A nanobody against NADH dehydrogenase [ubiquinone] 1 alpha subcomplex subunit 8-A

The starting design was a nanobody of 117 residues, modelled with all three of its CDR loops resting on a largely helical surface of its target, NADH dehydrogenase [ubiquinone] 1 alpha subcomplex subunit 8-A from Streptophytina. All structures and effects here came from prediction rather than measurement, and real binding may differ.

Target sequence: MASATVDPSGNPIPTSAVLMAASKHLAVKCRSENLAFIKCKKKDPNPEKCLDKGREVTHCVLNLLKSLHQTCPKELDAYAGCLYYYTNEFDLCRKEQEVFEKACSLSE

Starting nanobody: QVQLVESGGGLVQSGDSLRLSCTASGRDAFAGIMGWYRQAPGKRRELVADILLSGGAKYADSVKGRFTISRDNTKDTVYLQMNSLKPEDTAVYYCNAEKIIYNTNYWGKGTQVTVSS

In silico complex, binder last:
């Protein structure tokens, strides 16, 4: 039986390869949440003071990954698989990247 | 979920060739990485070859130059062409599909390859 790791909502927990593959989408889609978290940290360096903003970032990341899994699972798996296979040598995975970005657009 | 069905094993003589096939089926019948492993009696399962969806491939040193992995993505099928077979290649050969987005491996039931001298 295949082993799987899931979050509380039943979605796969993101691995390094998947996060690397989705990094451009995350930067675009979760910009507002990231900025709010950064602004909070600049005002109060105590990490406990920004937990709510951090949770908002986490929710945004997980929602985006769920969307990518639904919209372009084959293309995401191919690109993340290539990055995993070659230990994040992005130059070896540009064809997979282009196919993935066409299937799941970076535009909002 | 992916289901894997292997075929092409058998009994052959040293120096012969065989071609193994493995077809993936089921929901999302694809995988970013597919491959072949083998297990001889009393030994641990070892990687023989694997291949990306785009065609990049790696081989175990013991089979380089003799075995070729390929895939036909229109049929969700991976092949292992085994040339110049040796008795040391005798093993059960298992198809593997690694779905990176689910951090999950799927395995076939295996197909026996026996190479007599």
């Amino acid at each position: 039986m295949a082993s799987a790791t899931v979050d509380p909502s039943g979605n796969p927990i993101p691995t390094s390869a998947v996060l690397m593959a989705a990094s451009k989408h995350l930067a675009v889609k979760c910009r507002s949440e990231n900025l709010a978290f950064i602004k909070c940290k600049k005002k109060d360096p105590n990490p406990e003071k920004c937990l709510d903003k951090g949770r908002e970032v986490t929710h945004c990341v997980l929602n985006l990954l769920k969307s990518l899994h639904q919209t372009c699972p084959k293309e995401l798996d191919a690109y993340a698989g290539c990055l995993y296979y070659y230990t994040n040598e992005f130059d070896l995975c540009r064809k997979e990247q282009e196919v993935f970005e066409k299937a799941c657009s970076l535009s909002e | 979920q992916v289901q894997l069905v292997e075929s092409g094993g058998g009994l052959v003589q040293s120096g012969d060739s065989l071609r193994l096939s493995c077809t993936a089926s089921g929901r999302d019948a694809f995988a970013g990485i597919m491959g072949w492993y083998r297990q001889a009696p009393g030994k641990r399962r070892e990687l023989v070859a694997d291949i990306l969806l785009s065609g990049g491939a790696k081989y175990a040193d013991s089979v380089k130059g003799r075995f070729t992995i390929s895939r036909d993505n229109t049929k969700d099928t991976v092949y292992l062409q085994m040339n110049s077979l040796k008795p040391e290649d005798t093993a059960v050969y298992y198809c593997n599909a690694e779905k990176i987005i689910y951090n999950t491996n799927y395995w076939g039931k295996g197909t026996q390859v026996t190479v007599s001298s």

Residues were numbered sequentially along each chain, without an antibody numbering scheme. In CDR1, Phe30 and Ile33 lay against the target, and the backbone of Gly32 hydrogen-bonded to target Asp77. CDR2 gathered around target Tyr85 through Asp50, Leu52 and Lys58, while its Ser54 hydrogen-bonded to target Glu96. In CDR3, Ile100 and Ile101 made backbone hydrogen bonds to target Asp77 and spread their side chains over the surface from His69 to Tyr84.

Each mutant was made from, and compared with, the best design so far, called the reference. Mutated residues always belonged to the nanobody.

The first mutation was Phe30 to Gln, in CDR1, where the ring had rested on target Pro73, Lys74 and Asp77. It was predicted to leave binding about the same, and the starting design remained the reference. Glutamine only grazed Lys74 and Asp77, which suggested that the phenyl ring had offered little advantage over a flexible polar side chain.

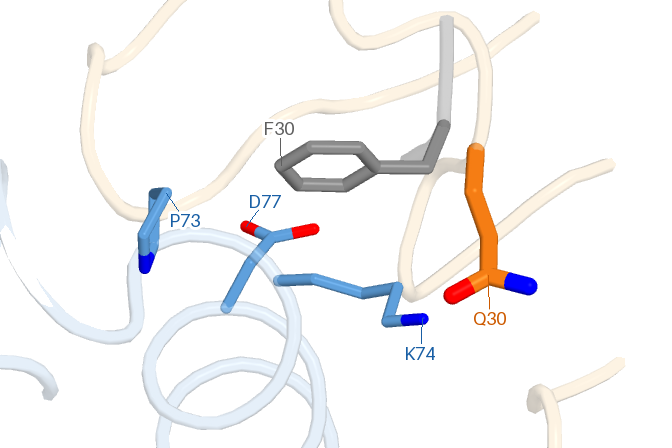
Phe30 to Gln beside target Pro73, Lys74 and Asp77, with the old side chain in gray, the new one in orange and target residues in blue. Dashes in these pictures mark polar contacts in a single prediction; the description keeps to bonds found in a majority of the models.

Ile33 to Thr changed a CDR1 residue that sat against target Gly81, Tyr84 and Tyr85. This mutant was predicted to weaken binding greatly and was dropped. It could not be placed reliably on the target, so its contacts were unknown. Threonine keeps the branched shape of isoleucine but is shorter and polar, and probably made a poor partner for the tyrosine rings.

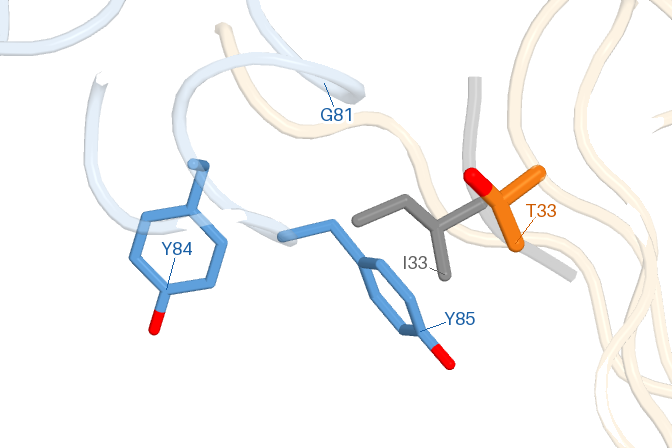
Ile33 to Thr, with target Gly81, Tyr84 and Tyr85.

Tyr106 to Phe removed a hydroxyl from a CDR3 residue with no lasting target contact. Predicted binding was essentially unchanged, and the mutation was not kept. Phenylalanine also stayed clear of the target, so the hydroxyl seemed dispensable. Elsewhere, nanobody Ile33 lost touch with target Gly81 at no evident cost.

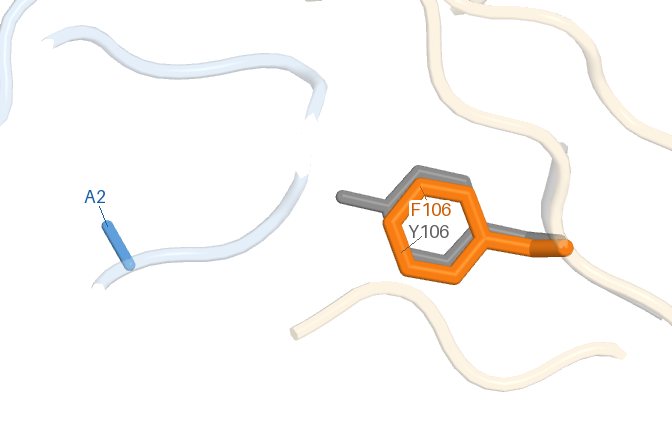
Tyr106 to Phe, shown with target Ala2.

In CDR2, Gly56 to Leu added a side chain where the glycine had only brushed target Tyr85 and Tyr86. The change was predicted to weaken binding severely and was rejected. No dependable arrangement of the complex emerged. Leucine may have crowded the site, or the loop may have needed a backbone turn that glycine adopts more easily than other residues.

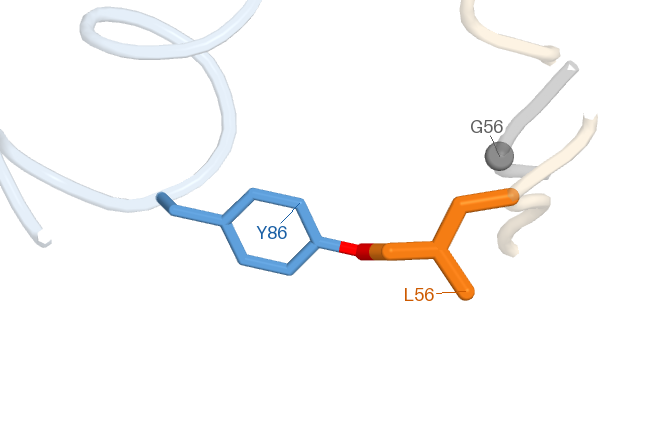
Gly56 to Leu near target Tyr86.

Glu98 to Asp shortened an acidic CDR3 residue in faint contact with target Asp77 and Tyr84. It was predicted to make little difference to binding, and the reference stood. Aspartate kept both the charge and the same faint contacts, so the exact reach of this side chain appeared unimportant.

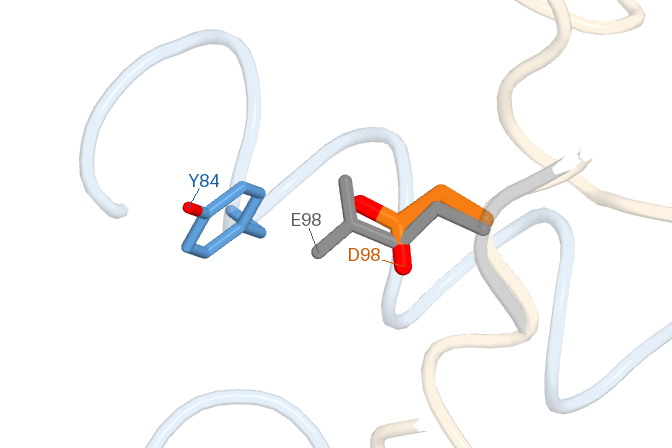
Glu98 to Asp near target Tyr84.

Thr104 to Ile altered a CDR3 residue that just reached Ala4, near the target's N terminus. The mutant was predicted to weaken binding and was set aside. Isoleucine found no stable contact, and nanobody Ile101 lost its backbone hydrogen bond to target His69. Replacing the threonine hydroxyl with hydrocarbon may have disturbed the loop, with the cost paid a few residues away.

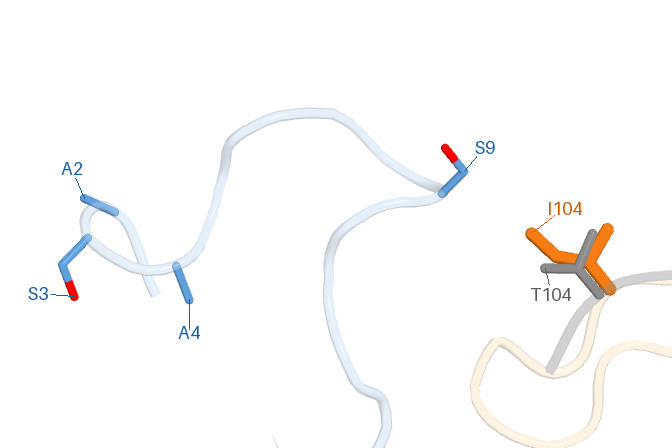
Thr104 to Ile, with target Ala2, Ser3, Ala4 and Ser9.

Lys58 to Asp reversed a charge in CDR2. The lysine had lain along target Tyr85 and Tyr86, hydrogen-bonding to Tyr85 through its own backbone and also to that tyrosine's backbone. The reversal was predicted to weaken binding, so lysine stayed. The mutant's position on the target was uncertain. A short, negative aspartate probably could neither cover the rings as lysine's long chain did nor donate a side-chain hydrogen bond.

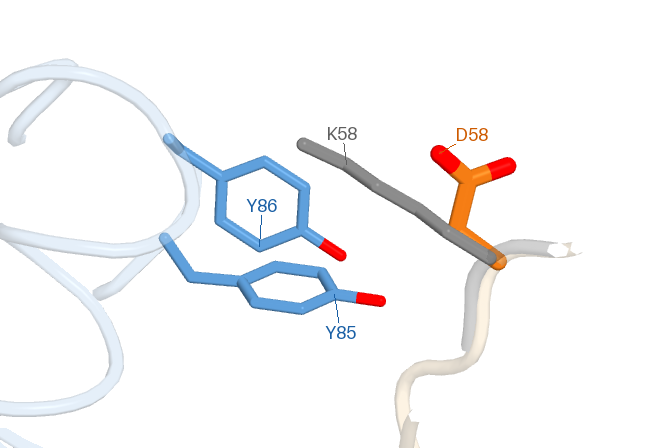
Lys58 to Asp beside target Tyr85 and Tyr86.

Leu52 to Ala trimmed a CDR2 side chain nestled against target Cys82, Tyr85 and Tyr86. This was predicted to weaken binding and was not carried forward. Alanine reached only Tyr85. Nanobody Gly56 gained a backbone hydrogen bond to that tyrosine, but Ser54 lost its bond to target Glu96. The leucine had probably both filled a hydrophobic patch and helped position the loop.

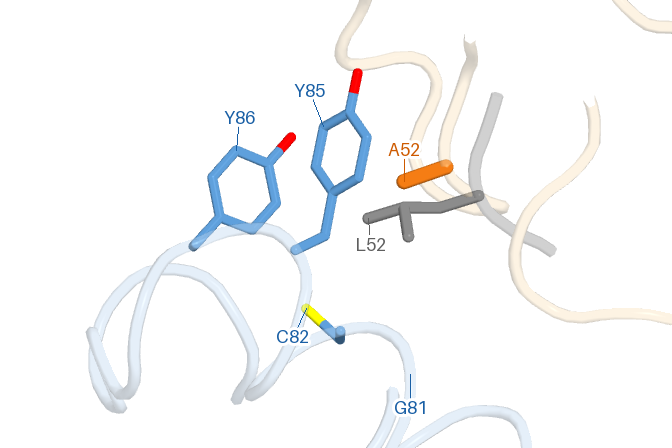
Leu52 to Ala, with target Gly81, Cys82, Tyr85 and Tyr86.

Thr104 to Ala put a smaller residue at the CDR3 position that skimmed target Ala4. It was predicted to weaken binding and was discarded, and the complex could not be modelled with confidence. Since both a larger and a smaller nonpolar residue fared worse, the threonine hydroxyl may have mattered, perhaps for loop shape. Its slight target contact did not explain the losses.

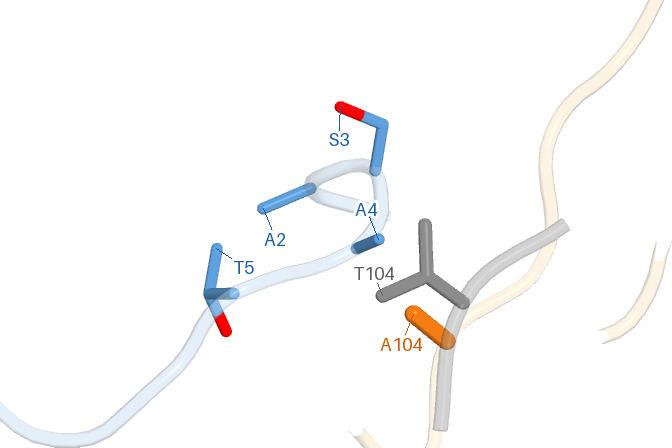
Thr104 to Ala, with target Ala2, Ser3, Ala4 and Thr5.

Phe30 to Trp enlarged the CDR1 ring lying over target Pro73, Lys74 and Asp77. This mutation was predicted to strengthen binding, and the mutant became the reference. Tryptophan met the same residues, while nanobody Ile101 gained contact with target Val18. Given that glutamine had matched phenylalanine, aromatic character alone seemed insufficient. The broader indole may have covered the proline and the hydrocarbon part of the lysine more fully.

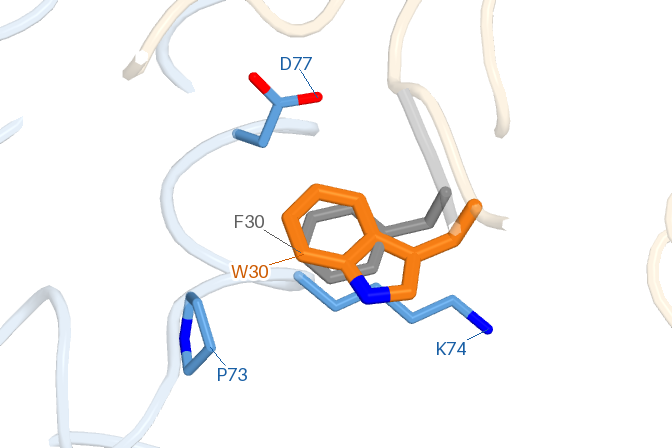
Phe30 to Trp over target Pro73, Lys74 and Asp77.

With Trp30 in place, Ala57 to Ser added a hydroxyl to a CDR2 residue on the fringe of target Tyr85 and Tyr86. Predicted binding stayed about level, and alanine was retained. Serine made the same glancing contacts, and its hydroxyl apparently found no useful partner on the target.

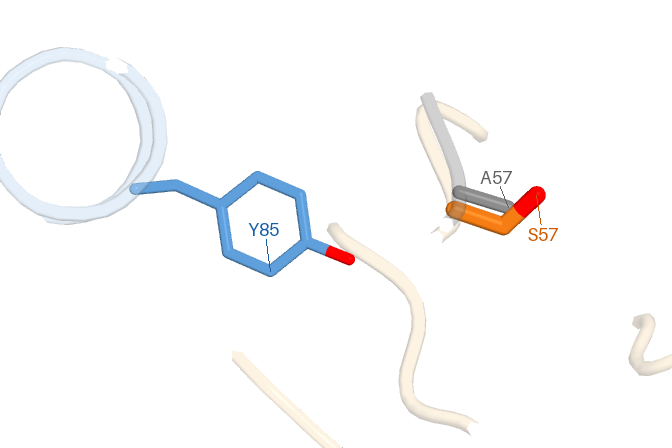
Ala57 to Ser near target Tyr85.

Ile51 to Leu moved the branch point of a CDR2 side chain that had only marginal contact with target Tyr85. The swap was predicted to weaken binding, and the reference was unchanged. Leucine touched Tyr85 just as lightly, so the contacts offered no explanation. This position commonly faces into the nanobody fold, where a different shape could have shifted the neighboring Asp50 and Leu52.

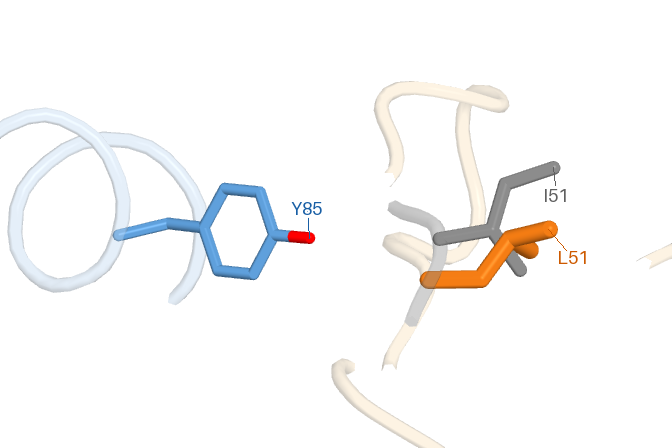
Ile51 to Leu near target Tyr85.

Leu53 to Val shortened a CDR2 residue that leaned on target Lys74 and Ala78. It was predicted to strengthen binding and joined Trp30 in the new reference. Valine kept Ala78 but no longer reached Lys74, so added contact did not account for the gain. A compact side chain with less freedom to rotate may have fitted more easily against the helix.

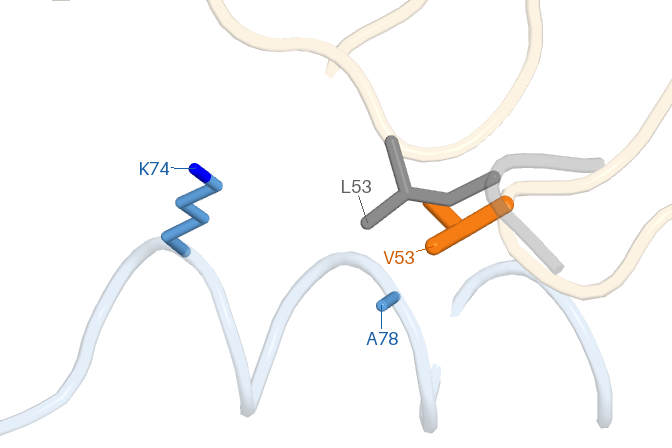
Leu53 to Val beside target Lys74 and Ala78.

Gly32 to Ala added a methyl group to the CDR1 residue whose backbone hydrogen-bonded to target Asp77. The mutant was predicted to strengthen binding and took over as the reference. Alanine preserved the hydrogen bond and also pressed against Asp77, although nanobody Ile33 lost contact with target Gly81. The methyl probably filled a small gap and may have stiffened the loop.

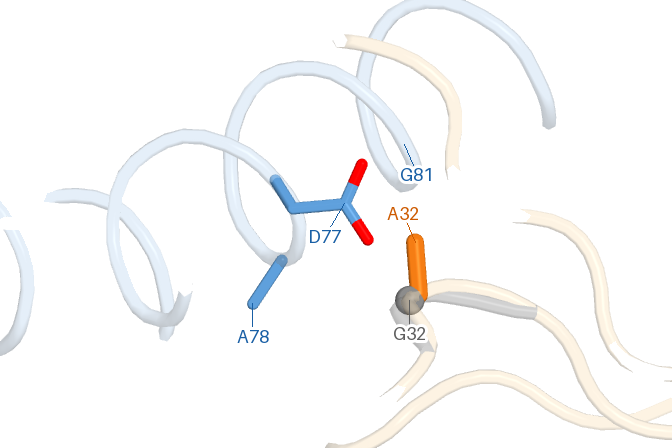
Gly32 to Ala, with target Asp77, Ala78 and Gly81.

Tyr102 to Leu replaced a CDR3 ring that, in the current reference, rested on target His69. This change was predicted to weaken binding, and tyrosine was kept. Leucine touched target Gly10 as well as His69. Nanobody Ile101 gained a backbone-to-backbone hydrogen bond with target Ile13, which Asn103 also contacted, but Ile101 lost target Pro73. The loop seemed to have traded part of its hold on the helix for the N-terminal stretch, and a flat ring may have suited the histidine better.

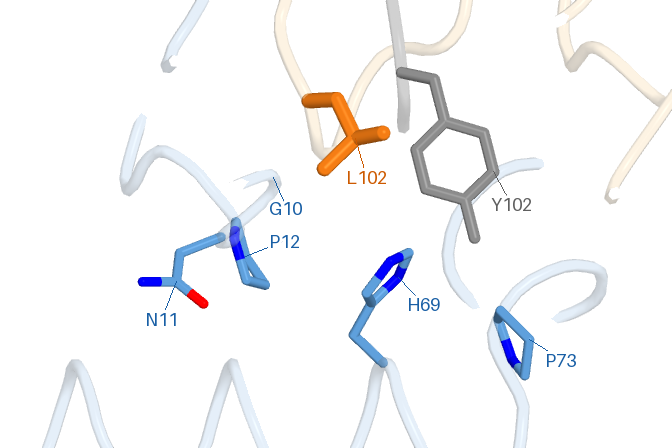
Tyr102 to Leu, with target Gly10, Asn11, Pro12, His69 and Pro73.

Ala57 to Ser was tried again, now alongside Trp30, Ala32 and Val53, with the alanine still at the edge of target Tyr85 and Tyr86. It was predicted to have no appreciable effect on binding and was not adopted. Serine again only brushed the tyrosines, suggesting that either small residue fitted here.

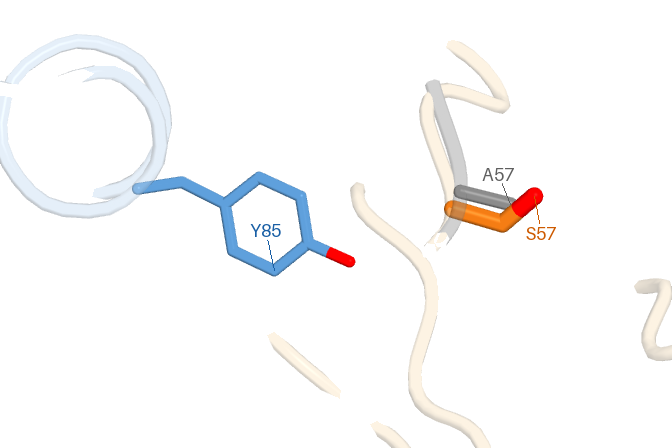
Ala57 to Ser in the later reference, near target Tyr85.

The best design overall therefore carried Phe30 to Trp, Leu53 to Val and Gly32 to Ala. Together they were predicted to strengthen binding greatly over the start, and the interface was modelled with confidence.

Final nanobody: QVQLVESGGGLVQSGDSLRLSCTASGRDAWAAIMGWYRQAPGKRRELVADILVSGGAKYADSVKGRFTISRDNTKDTVYLQMNSLKPEDTAVYYCNAEKIIYNTNYWGKGTQVTVSS

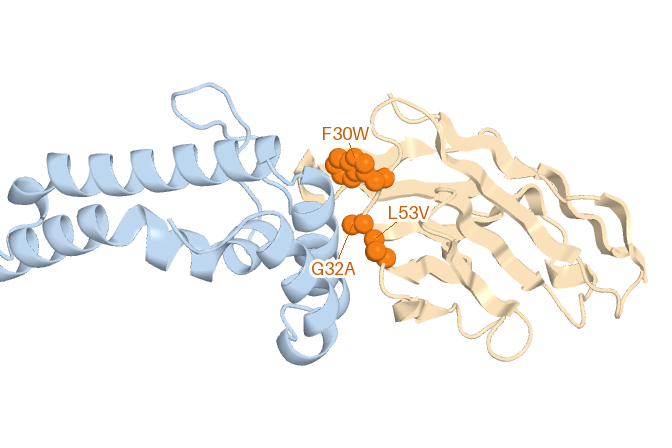
The whole final complex, with the target in pale blue, the nanobody in pale orange and the side chains that differ from the start as orange spheres.

The modelled interface centered on target Asp77 and the tyrosines at 84 to 86. Asp77 took backbone hydrogen bonds from nanobody Ala32, Ile100 and Ile101, and Tyr85 hydrogen-bonded with nanobody Asp50 and Lys58. Ile100 and Ile101 also supplied broad hydrophobic cover, and Ser54 bonded to target Glu96, though these residues and Asp50 were never varied.

Around the tyrosines, the predictions favored substantial hydrocarbon surface from nanobody Ile33, Leu52 and Lys58. Elsewhere they favored closely matched sizes: a broad tryptophan at 30 over target Pro73 and Lys74, a small alanine at 32 against Asp77, a compact valine at 53 against Ala78, and tyrosine at 102 against His69. Conservative changes at 57, 98 and 106 made little difference. The changes to avoid, by these predictions, were a small polar residue at 33, a shortened side chain at 52, an acid at 58, bulk at 56, leucine at 51 or 102, and nonpolar replacements for Thr104.